# Designing a minibinder against a bacterial Gluconate 2-dehydrogenase subunit 3 family protein

The target is a Gluconate 2-dehydrogenase subunit 3 family protein from Bacteria; the chain used may be one domain of it. The binder is an 83-residue helical minibinder.

Target sequence: MSEIANHHLILEAALFDLFANPNHPVLLQYAGSPLDDVRRDALAELEHTSSLSLLACVEAALRVDYNQRTSARGRSPLSRALRSIYQEKEEYARLDDDILGAWKEYSNIGKPIISALIGAFKYRHWLAHGRYWPPKFGQTYDYQSTYLIADTFLAAMAGVA

Starting binder sequence: SRDLFRSAGFDEQKAEFVREILSSDLSPEELEELLRAFEERYEELLRDGAAGNPALARLAEDPRMSFLFHILRAALDEVRAAS

A model of the two together, with the target as the first chain:
């Protein structure tokens, strides 16, 4: 998580430096546009990219955990549920329907944190498909909210048996 | 208090995020649990930044992040007062 925050900070600073020179050769392609609008759009795209990276980090942690629990014989309700899913779907288990469903039902993390994370993954799906339909009403995410959700889940995940 | 949470179009997504949490199907106890968990993570972020991680320090001190935690804390206080 801190690597993503560091990369975001560096790239944000680089974008501000780039736009401080309106004659930079890269900016010539935008000569017909107000540069403030171009900068705003570039910063928004950076935030989307950073949000995708945060959620990819969470997905990787969930996939590592799934592999560990399905390879062992732990007795927790969560481990039993994930082994049951593995018997049917193996590596093709879906992150949001199968794996997070088991976490929501059988972990002691608390349903509110899992529900917020599921909402963030639906937002990721919208980002990844080109944003050509409106997001589902009732859930709105940005970089700071996504960071908070991802960080809260990963911290809680470390304590789950 | 209400206009701080709704005044800037730049922060409209954060205000909507907190509004969605408050209007969810969660019980008052579940809302308190979630909002407390978010607050605890922000306090840890502040500590990690103060311990010398510059990227985490900048994230925690960013006005956009501090605004988010300001409205989350206000939401937690409202949930506690209603219980």
């Amino acid at each position: 998580m801190s690597e993503i925050a560091n990369h975001h900070l560096i790239l944000e600073a680089a974008l501000f430096d780039l736009f401080a020179n309106p004659n930079h050769p890269v900016l010539l392609q935008y000569a017909g546009s107000p540069l403030d609008d171009v900068r705003r759009d570039a910063l928004a795209e950076l935030e989307h990219t950073s949000s995708l990276s945060l959620l990819a980090c969470v997905e990787a942690a969930l996939r590592v955990d799934y592999n560990q629990r399905t390879s062992a014989r732990g007795r927790s309700p969560l481990s039993r549920a994930l082994r049951s899913i593995y018997q049917e779907k193996e590596e093709y288990a879906r992150l949001d329907d199968d794996i997070l469903g088991a976490w929501k039902e059988y972990s002691n993390i608390g349903k509110p944190i899992i529900s917020a994370l599921i909402g963030a993954f639906k937002y990721r799906h919208w980002l990844a498909h080109g944003r050509y339909w409106p997001p589902k009403f009732g859930q709105t995410y940005d970089y700071q909210s996504t960071y908070l959700i991802a960080d809260t889940f990963l911290a809680a995940m470390a304590g789950v048996a | 208090s209400r206009d701080l949470f709704r005044s800037a179009g730049f922060d409209e997504q954060k205000a909507e995020f907190v509004r969605e949490i408050l209007s969810s199907d969660l019980s008052p106890e579940e809302l308190e649990e979630l909002l407390r968990a978010f607050e605890e993570r922000y306090e840890e972020l502040l500590r990690d930044g103060a311990a010398g991680n510059p990227a985490l320090a900048r994230l925690a001190e960013d006005p956009r992040m501090s605004f988010l935690f300001h409205i989350l804390r206000a939401a937690l206080d409202e949930v506690r007062a209603a219980s």

The site on the target is mostly helical. It offers nonpolar and aromatic surface (Leu9, Pro112, Ile113, Tyr143, Tyr147, Leu148, Ile149), small residues (Ala5, Ala155) and acidic ones (Glu12, Glu47, Asp142, Asp151). In the starting model, the binder's helix 3 lies along much of the nonpolar surface, while helices 2, 4 and 5 add contacts around it.

Every structure and every gain, loss or tie below is a computed estimate, not a measurement, and whether any design really binds is unknown. Each mutant is compared with the working design, the best so far, and its edits are kept only if it is predicted to be better.

## 1. Positions 24, 59 and 62

Q: Binder Ser24 (helix 2) to Gln, Leu59 (helix 4) to Ile and Asp62 (a loop) to His are made together. Does the mutant improve on the start?

A: Yes, it is computed to be favorable, and all three edits enter the working design. Ser24 and Asp62 have no steady contact with the target; Gln24 now reaches target Ser115 and His62 reaches target Gln144. Ile59 keeps Leu59's contacts with target Tyr143 and Tyr147 and adds Gln144. Binder Lys14 loses its salt bridge with target Asp142. The longer polar side chains may help by reaching polar target residues, but no edit is isolated.

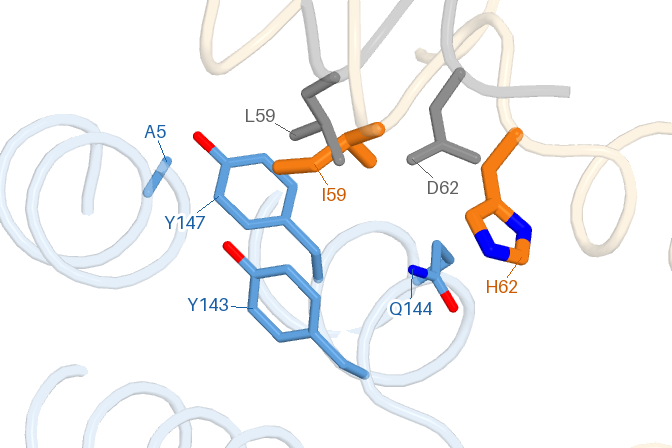
Leu59 to Ile and Asp62 to His, with the old side chains gray, the new ones orange and target residues Ala5, Tyr143, Gln144 and Tyr147 blue. Dashes in these pictures mark polar contacts in a single prediction; the text follows the consensus of the predictions, so the two can differ.

## 2. Positions 19, 55 and 64

Q: Binder Arg19 (helix 2) becomes Leu, Ala55 (helix 4) becomes Val and Arg64 (helix 5) becomes Pro. What follows?

A: The mutant is expected to be a much weaker binder, so the working design stands. There, Arg19 touches nothing on the target, Ala55 sits against target Ala5, Asn6 and Leu9, and Arg64 lies on target Asp142. The model of the mutant is too uncertain to read new contacts from. Proline commonly disrupts helices, so Arg64 to Pro is a plausible culprit, though an unproven one.

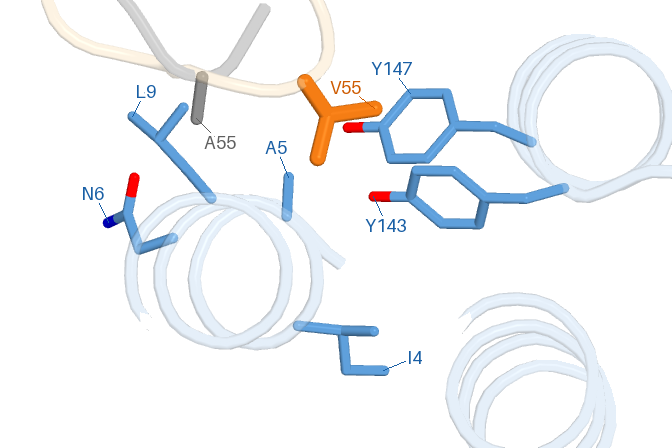
Ala55 to Val, laid onto the earlier design's pose, with target residues Ile4, Ala5, Asn6, Leu9, Tyr143 and Tyr147.

## 3. Positions 16, 33, 45 and 55

Q: Binder Glu16 (helix 2) to Lys, Glu33 (helix 3) to Asp, Leu45 (helix 3) to His and Ala55 (helix 4) to Asp arrive as a set. Better or worse?

A: This mutant is computed to be unfavorable and is set aside. His45 stays on target Tyr147 and gains a hydrogen bond to it. Asp55, however, keeps only Asn6 of Ala55's three target neighbors, losing Ala5 and Leu9. Lys16 loses target Thr140, and Asp33 loses a marginal touch on Gly110 and Pro112. The whole pose shifts. A charged Asp probably suits the nonpolar Ala5 and Leu9 poorly, but the edits are not separated.

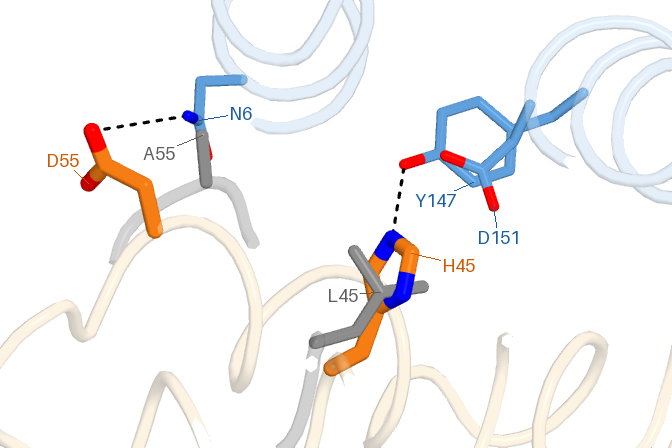
Ala55 to Asp and Leu45 to His, the old binder laid onto the new pose, with target residues Asn6, Tyr147 and Asp151.

## 4. Positions 19, 45, 55 and 65

Q: Now binder Arg19 (helix 2) becomes His, Leu45 (helix 3) Tyr, Ala55 (helix 4) Leu and Met65 (helix 5) Gln. How does the mutant fare?

A: Much worse: it is expected to be a far weaker binder, and nothing is carried forward. In the working design, Leu45 covers target Tyr147, Ala55 meets Ala5, Asn6 and Leu9, and Met65 rests on Gln144 and Leu148; Arg19 makes no contact. No reliable placement emerges for the mutant, so its contacts cannot be compared. Larger side chains at 45 and 55 may be hard to fit, but that remains a guess.

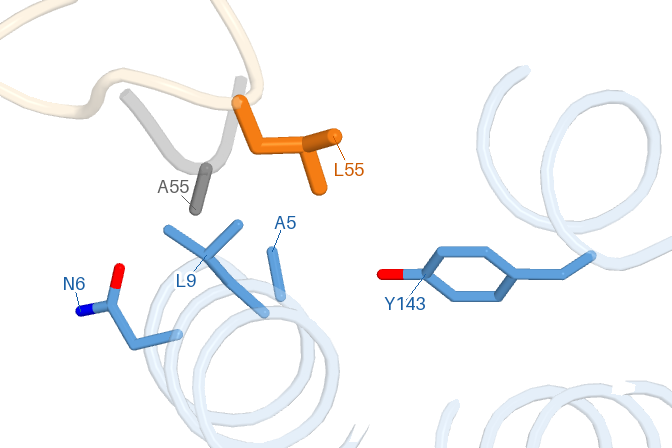
Ala55 to Leu, laid onto the earlier design's pose, with target residues Ala5, Asn6, Leu9 and Tyr143.

## 5. Positions 45, 53 and 55

Q: Binder Leu45 (helix 3) to Met, Asn53 (a loop) to Lys and Ala55 (helix 4) to Ile are gentler in character. Are they tolerated?

A: No, the mutant is computed to be strongly unfavorable, and the working design is unchanged. Met45 still covers target Tyr147. Ile55 holds Ala5 and Leu9 but drops Asn6, Lys53 loses a faint touch on Asn6, and neighboring binder Pro54 comes off target Leu9. The bulkier Ile may crowd this edge, though the contacts lost look modest beside so large a drop.

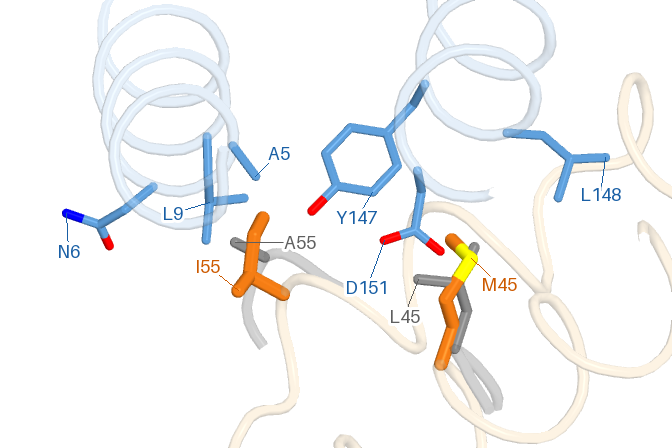
Ala55 to Ile and Leu45 to Met, with target residues Ala5, Asn6, Leu9, Tyr147, Leu148 and Asp151.

## 6. Positions 17, 37 and 59

Q: Binder Phe17 (helix 2) becomes Thr, while Ala37 (helix 3) and Ile59 (helix 4) both become Tyr. What is the effect?

A: The mutant is expected to be a much weaker binder and is dropped. Before the edits, Phe17 contacts target Tyr141, Ser145 and Ile149, Ala37 contacts Ile113, and Ile59 contacts Tyr143, Gln144 and Tyr147. Afterwards the modelled complex is not trustworthy enough to describe. Two large aromatic rings replacing smaller side chains may not fit, but the edits cannot be told apart.

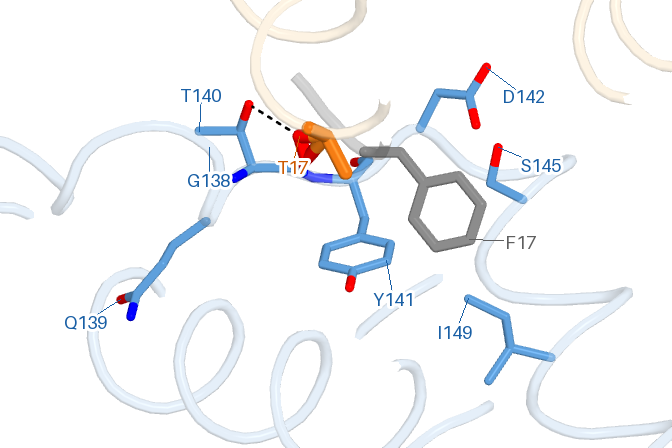
Phe17 to Thr, with target residues Gly138, Gln139, Thr140, Tyr141, Asp142, Ser145 and Ile149.

## 7. Positions 20, 41, 56 and 59

Q: Binder Glu20 (helix 2) to Tyr, Arg41 (helix 3) to Asn, and Leu56 and Ile59 (both helix 4) to Gln and Asn: does the interface survive?

A: It is computed to be strongly unfavorable, so the working design holds. Arg41 had a salt bridge with target Asp151 and contacts with Thr152 and Ala155. Leu56 had Tyr147, Ile59 had Tyr143, Gln144 and Tyr147, and Glu20 had Gly119 and Tyr141. The mutant's pose is left unresolved. Asn cannot supply Arg's positive charge, and polar residues at 56 and 59 probably suit the tyrosines less well.

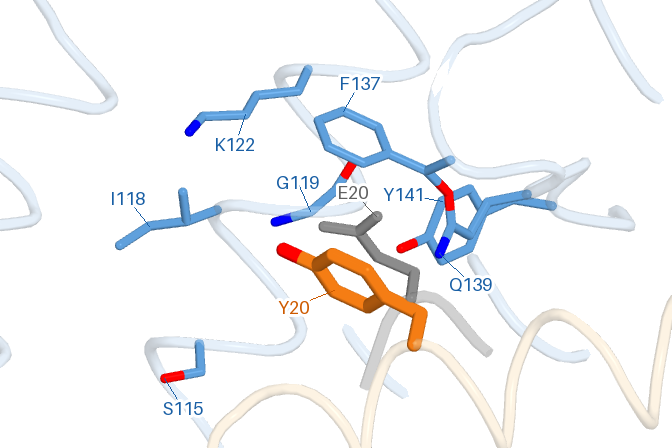
Glu20 to Tyr, with target residues Ser115, Ile118, Gly119, Lys122, Phe137, Gln139 and Tyr141.

## 8. Positions 33, 54, 56 and 59

Q: Binder Glu33 (helix 3) becomes Met; in helix 4, Pro54 becomes Asn, Leu56 Arg and Ile59 Met. Do they help?

A: They do not; together they are expected to give a weaker binder. Yet several contacts look good: Met33 settles on target Pro112, Arg56 gains a hydrogen bond to Tyr147 and a salt bridge with Asp151, and Met59 keeps all of Ile59's contacts. Against that, Asn54 only grazes Leu9, binder Leu45 leaves Tyr147, and Phe17 leaves Ser145. Arg41 already pairs with Asp151, so a second positive charge there may add little.

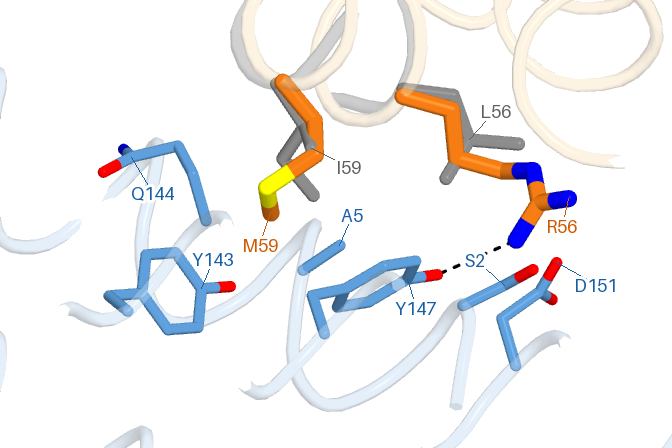
Ile59 to Met and Leu56 to Arg, with target residues Ser2, Ala5, Tyr143, Gln144, Tyr147 and Asp151.

## 9. Positions 38, 42, 54 and 68

Q: Binder Phe38 and Tyr42 (helix 3) become Met and Phe, Pro54 (helix 4) becomes Lys and Leu68 (helix 5) becomes Gln. Which way does the balance tip?

A: Neither way: the mutant is computed to be neutral, and the working design is retained. Met38 keeps target Leu148 but loses Ile149 and Thr152, and Lys54 has only a slight touch on Leu9. Phe42 grazes Leu148 just as Tyr42 does. Gln68 gains a hydrogen bond to target Ser145, which may offset the lost nonpolar contact.

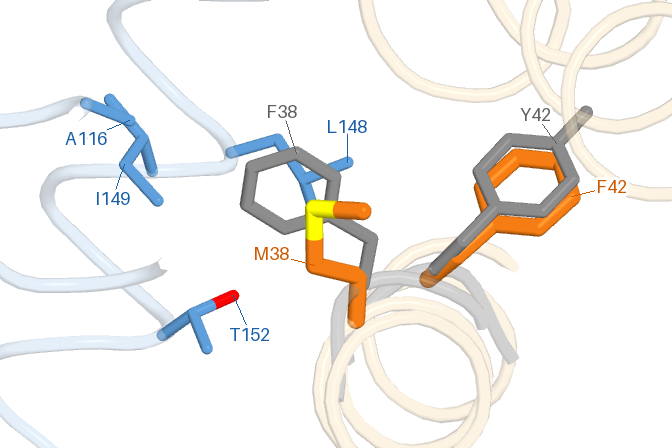
Phe38 to Met and Tyr42 to Phe, with target residues Ala116, Leu148, Ile149 and Thr152.

## 10. Positions 16, 45 and 59

Q: Binder Glu16 (helix 2) to Arg, Leu45 (helix 3) to Arg and Ile59 (helix 4) to Leu are combined. Is added positive charge useful here?

A: Not in this mutant, which is expected to be a far weaker binder and is not adopted. Arg16 stays on target Thr140, and Leu59 keeps Tyr143, Gln144 and Tyr147. Arg45 exchanges Tyr147 for a salt bridge with Asp151, while binder Leu56 also leaves Tyr147 and Ala37 leaves Ile113. The new salt bridge probably does not repay the nonpolar cover lost from Tyr147.

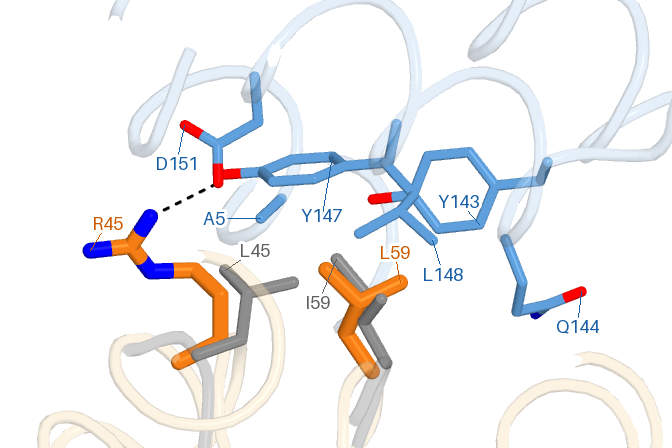
Ile59 to Leu and Leu45 to Arg, with target residues Ala5, Tyr143, Gln144, Tyr147, Leu148 and Asp151.

## 11. Positions 19, 34, 58 and 59

Q: Binder Arg19 (helix 2) to Asn, Leu34 (helix 3) to Tyr, and Arg58 and Ile59 (helix 4) to Asn and Val come next. Gain or loss?

A: A loss: the mutant is computed to be unfavorable, and its edits go no further. Tyr34 keeps target Pro112 and Ile113 and adds Gly110. Asn58 remains on Leu9 but gives up Arg58's salt bridge with Glu12, and the smaller Val59 drops Gln144. Position 19 is contact-free either way. Losing the charge pair with Glu12 is a likely contributor, not a proven one.

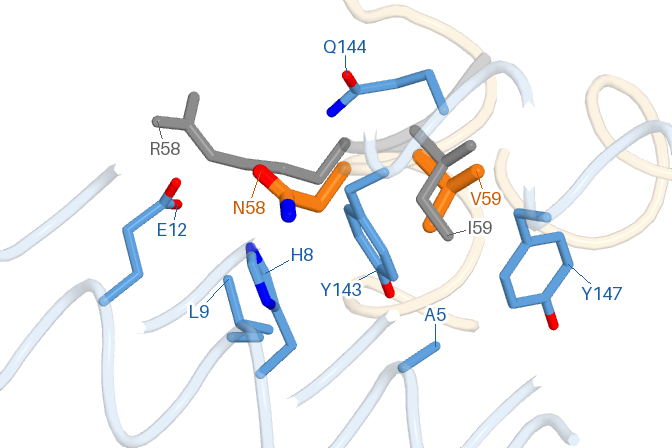
Ile59 to Val and Arg58 to Asn, with target residues Ala5, His8, Leu9, Glu12, Tyr143, Gln144 and Tyr147.

## 12. Positions 19, 24 and 65

Q: Binder Arg19 and Gln24 (helix 2) become Asp and Asn, and Met65 (helix 5) becomes Ser. Does helix 2 find better partners?

A: It finds new ones, yet the mutant is expected to be a much weaker binder and is rejected. Asn24 stays on target Ser115, hydrogen-bonds to Lys104, and uses its backbone to hydrogen-bond to Lys111. Ser65, however, loses Met65's contacts with Gln144 and Leu148, and the pose shifts, taking binder Arg64 off Asp142. Small, polar Ser probably cannot replace Met's nonpolar reach.

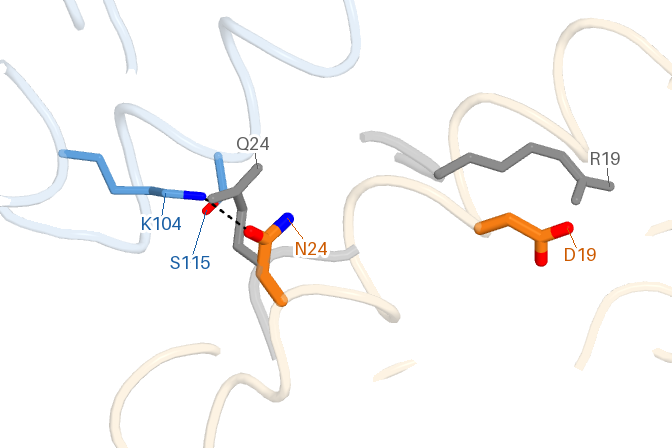
Gln24 to Asn and Arg19 to Asp, the old binder laid onto the new pose, with target residues Lys104 and Ser115.

## 13. Positions 21, 30 and 54

Q: Binder Ile21 (helix 2) to Gln, Glu30 (helix 3) to Lys and Pro54 (helix 4) to Phe are tried together. What changes?

A: The mutant is computed to be strongly unfavorable, leaving the working design in place. Gln21 loses target Ala116, Lys30 is reduced to a marginal touch on Pro112, and Phe54, despite its size, does the same on Leu9. Binder Phe17 also leaves Ser145 and Ile149. Polar Gln is likely a poorer match for Ala116 than Ile, but the fault cannot be assigned to one edit.

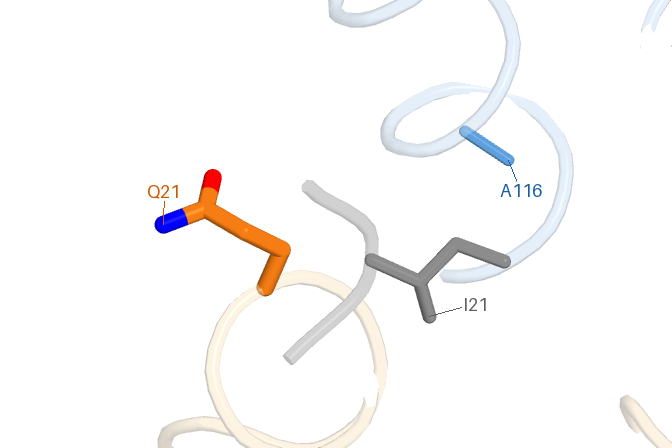
Ile21 to Gln, with target residue Ala116.

## 14. Positions 17, 41, 42 and 68

Q: Binder Phe17 (helix 2) becomes Tyr, Arg41 and Tyr42 (helix 3) become Lys and Phe, and Leu68 (helix 5) becomes Ala. Are such conservative swaps safe?

A: Not as a group; a far weaker binder is expected, and none is kept. Tyr17 moves to target Tyr123 and Thr140, abandoning Tyr141, Ser145 and Ile149. Lys41 preserves the salt bridge with Asp151 but loses Thr152 and Ala155. Phe42 still only grazes Leu148, and Ala68 has little hold on Ser145. Charge alone may therefore not replace everything Arg41 does.

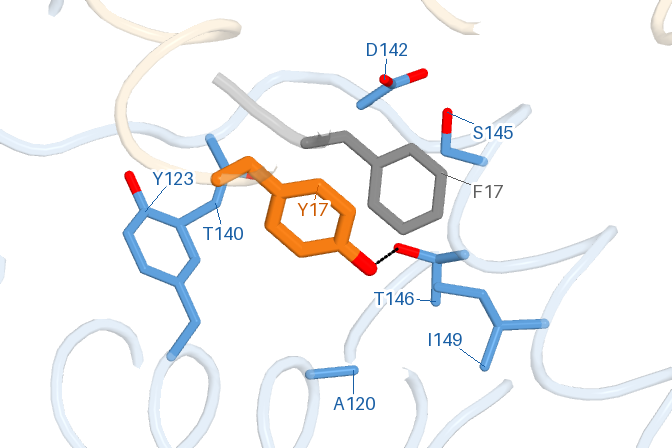
Phe17 to Tyr, with target residues Ala120, Tyr123, Thr140, Asp142, Ser145, Thr146 and Ile149.

## 15. Positions 37, 38, 55 and 58

Q: Binder Ala37 and Phe38 (helix 3) to Val and Met, and Ala55 and Arg58 (helix 4) to Val and Lys: can these similar residues stand in?

A: The mutant is computed to be strongly unfavorable, so they are not carried forward. Val37 keeps target Ile113, Val55 keeps Ala5, Asn6 and Leu9, and Lys58 keeps both Leu9 and the salt bridge with Glu12. Met38 loses Ile149 and Thr152, binder Pro54 leaves Leu9, and Ile59 leaves Gln144. These changes do not fully explain so large a drop.

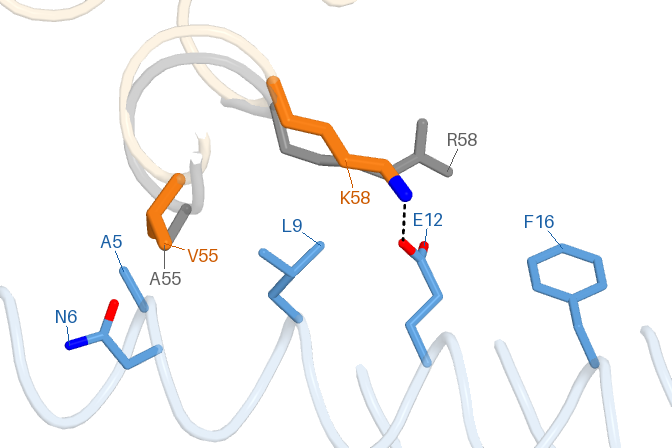
Ala55 to Val and Arg58 to Lys, with target residues Ala5, Asn6, Leu9, Glu12 and Phe16.

## 16. Positions 17, 44, 46 and 59

Q: Binder Phe17 (helix 2) becomes Arg, Glu44 and Leu46 (helix 3) become Ala and Arg, and Ile59 (helix 4) becomes Leu. What is the verdict?

A: This mutant is expected to be a stronger binder, and all four edits join the working design. The contacts do not show why. Arg17 merely grazes target Thr140, giving up Tyr141, Ser145 and Ile149. Positions 44 and 46 touch nothing before or after, and Leu59 keeps Tyr143, Gln144 and Tyr147. Binder Leu68 gains Ser145, while Gln24 loses Ser115. If position 46 faces water, charged Arg may suit it better than Leu.

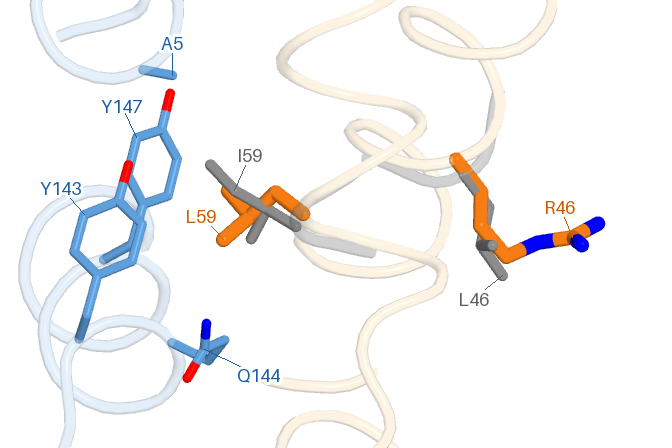
Ile59 to Leu and Leu46 to Arg, with target residues Ala5, Tyr143, Gln144 and Tyr147.

## The best design

Mutant 16 is the overall best, predicted to be far better than the start. It differs from the start by Arg17, Gln24, Ala44, Arg46 and His62; position 59 has returned to Leu.

Final binder sequence: SRDLFRSAGFDEQKAERVREILSQDLSPEELEELLRAFEERYEALRRDGAAGNPALARLAEHPRMSFLFHILRAALDEVRAAS

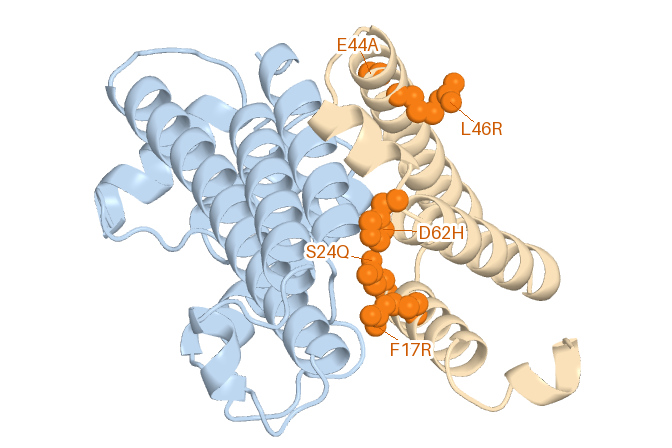
The whole final complex, target pale blue and binder pale orange, with the side chains that differ from the start as orange spheres.

## What this target wants from a binder

The predictions favor a nonpolar helix 3 with one well-placed positive charge. Leu34 and Ala37 cover target Pro112 and Ile113, Phe38 covers Leu148, Ile149 and Thr152, and Leu45 covers Tyr147. Every replacement tried at 45 (His, Tyr, Met, Arg) falls in a weaker mutant. Phe38 to Met appears once in a neutral mutant and once in a much weaker one, so its cost is unclear. Arg41 pairs with Asp151 and also rests on Thr152 and Ala155; neither Asn nor Lys appears in a successful mutant.

On helix 4, the predictions favor small Ala at 55, against Ala5, Asn6 and Leu9: Val, Leu, Ile and Asp all occur only in weaker mutants. Position 56 favors nonpolar Leu, and position 59 a mid-sized aliphatic. Leu and Ile both appear there in improved designs, whereas Val, Met, Tyr and Asn do not. Arg58 suits acidic Glu12. On helix 5, Met65 looks preferable to Gln or Ser beside Gln144 and Leu148, and Arg64 can pair with Glu47.

What to avoid, then, is bulk or charge at 55, polar groups at 56 and 59, and trading the nonpolar cover on Tyr147 for an extra salt bridge with Asp151. These lessons remain tentative, because edits always come in groups. Position 17 is the clearest caution: Phe makes more contacts, yet the best design carries Arg, so counting contacts alone does not predict the outcome.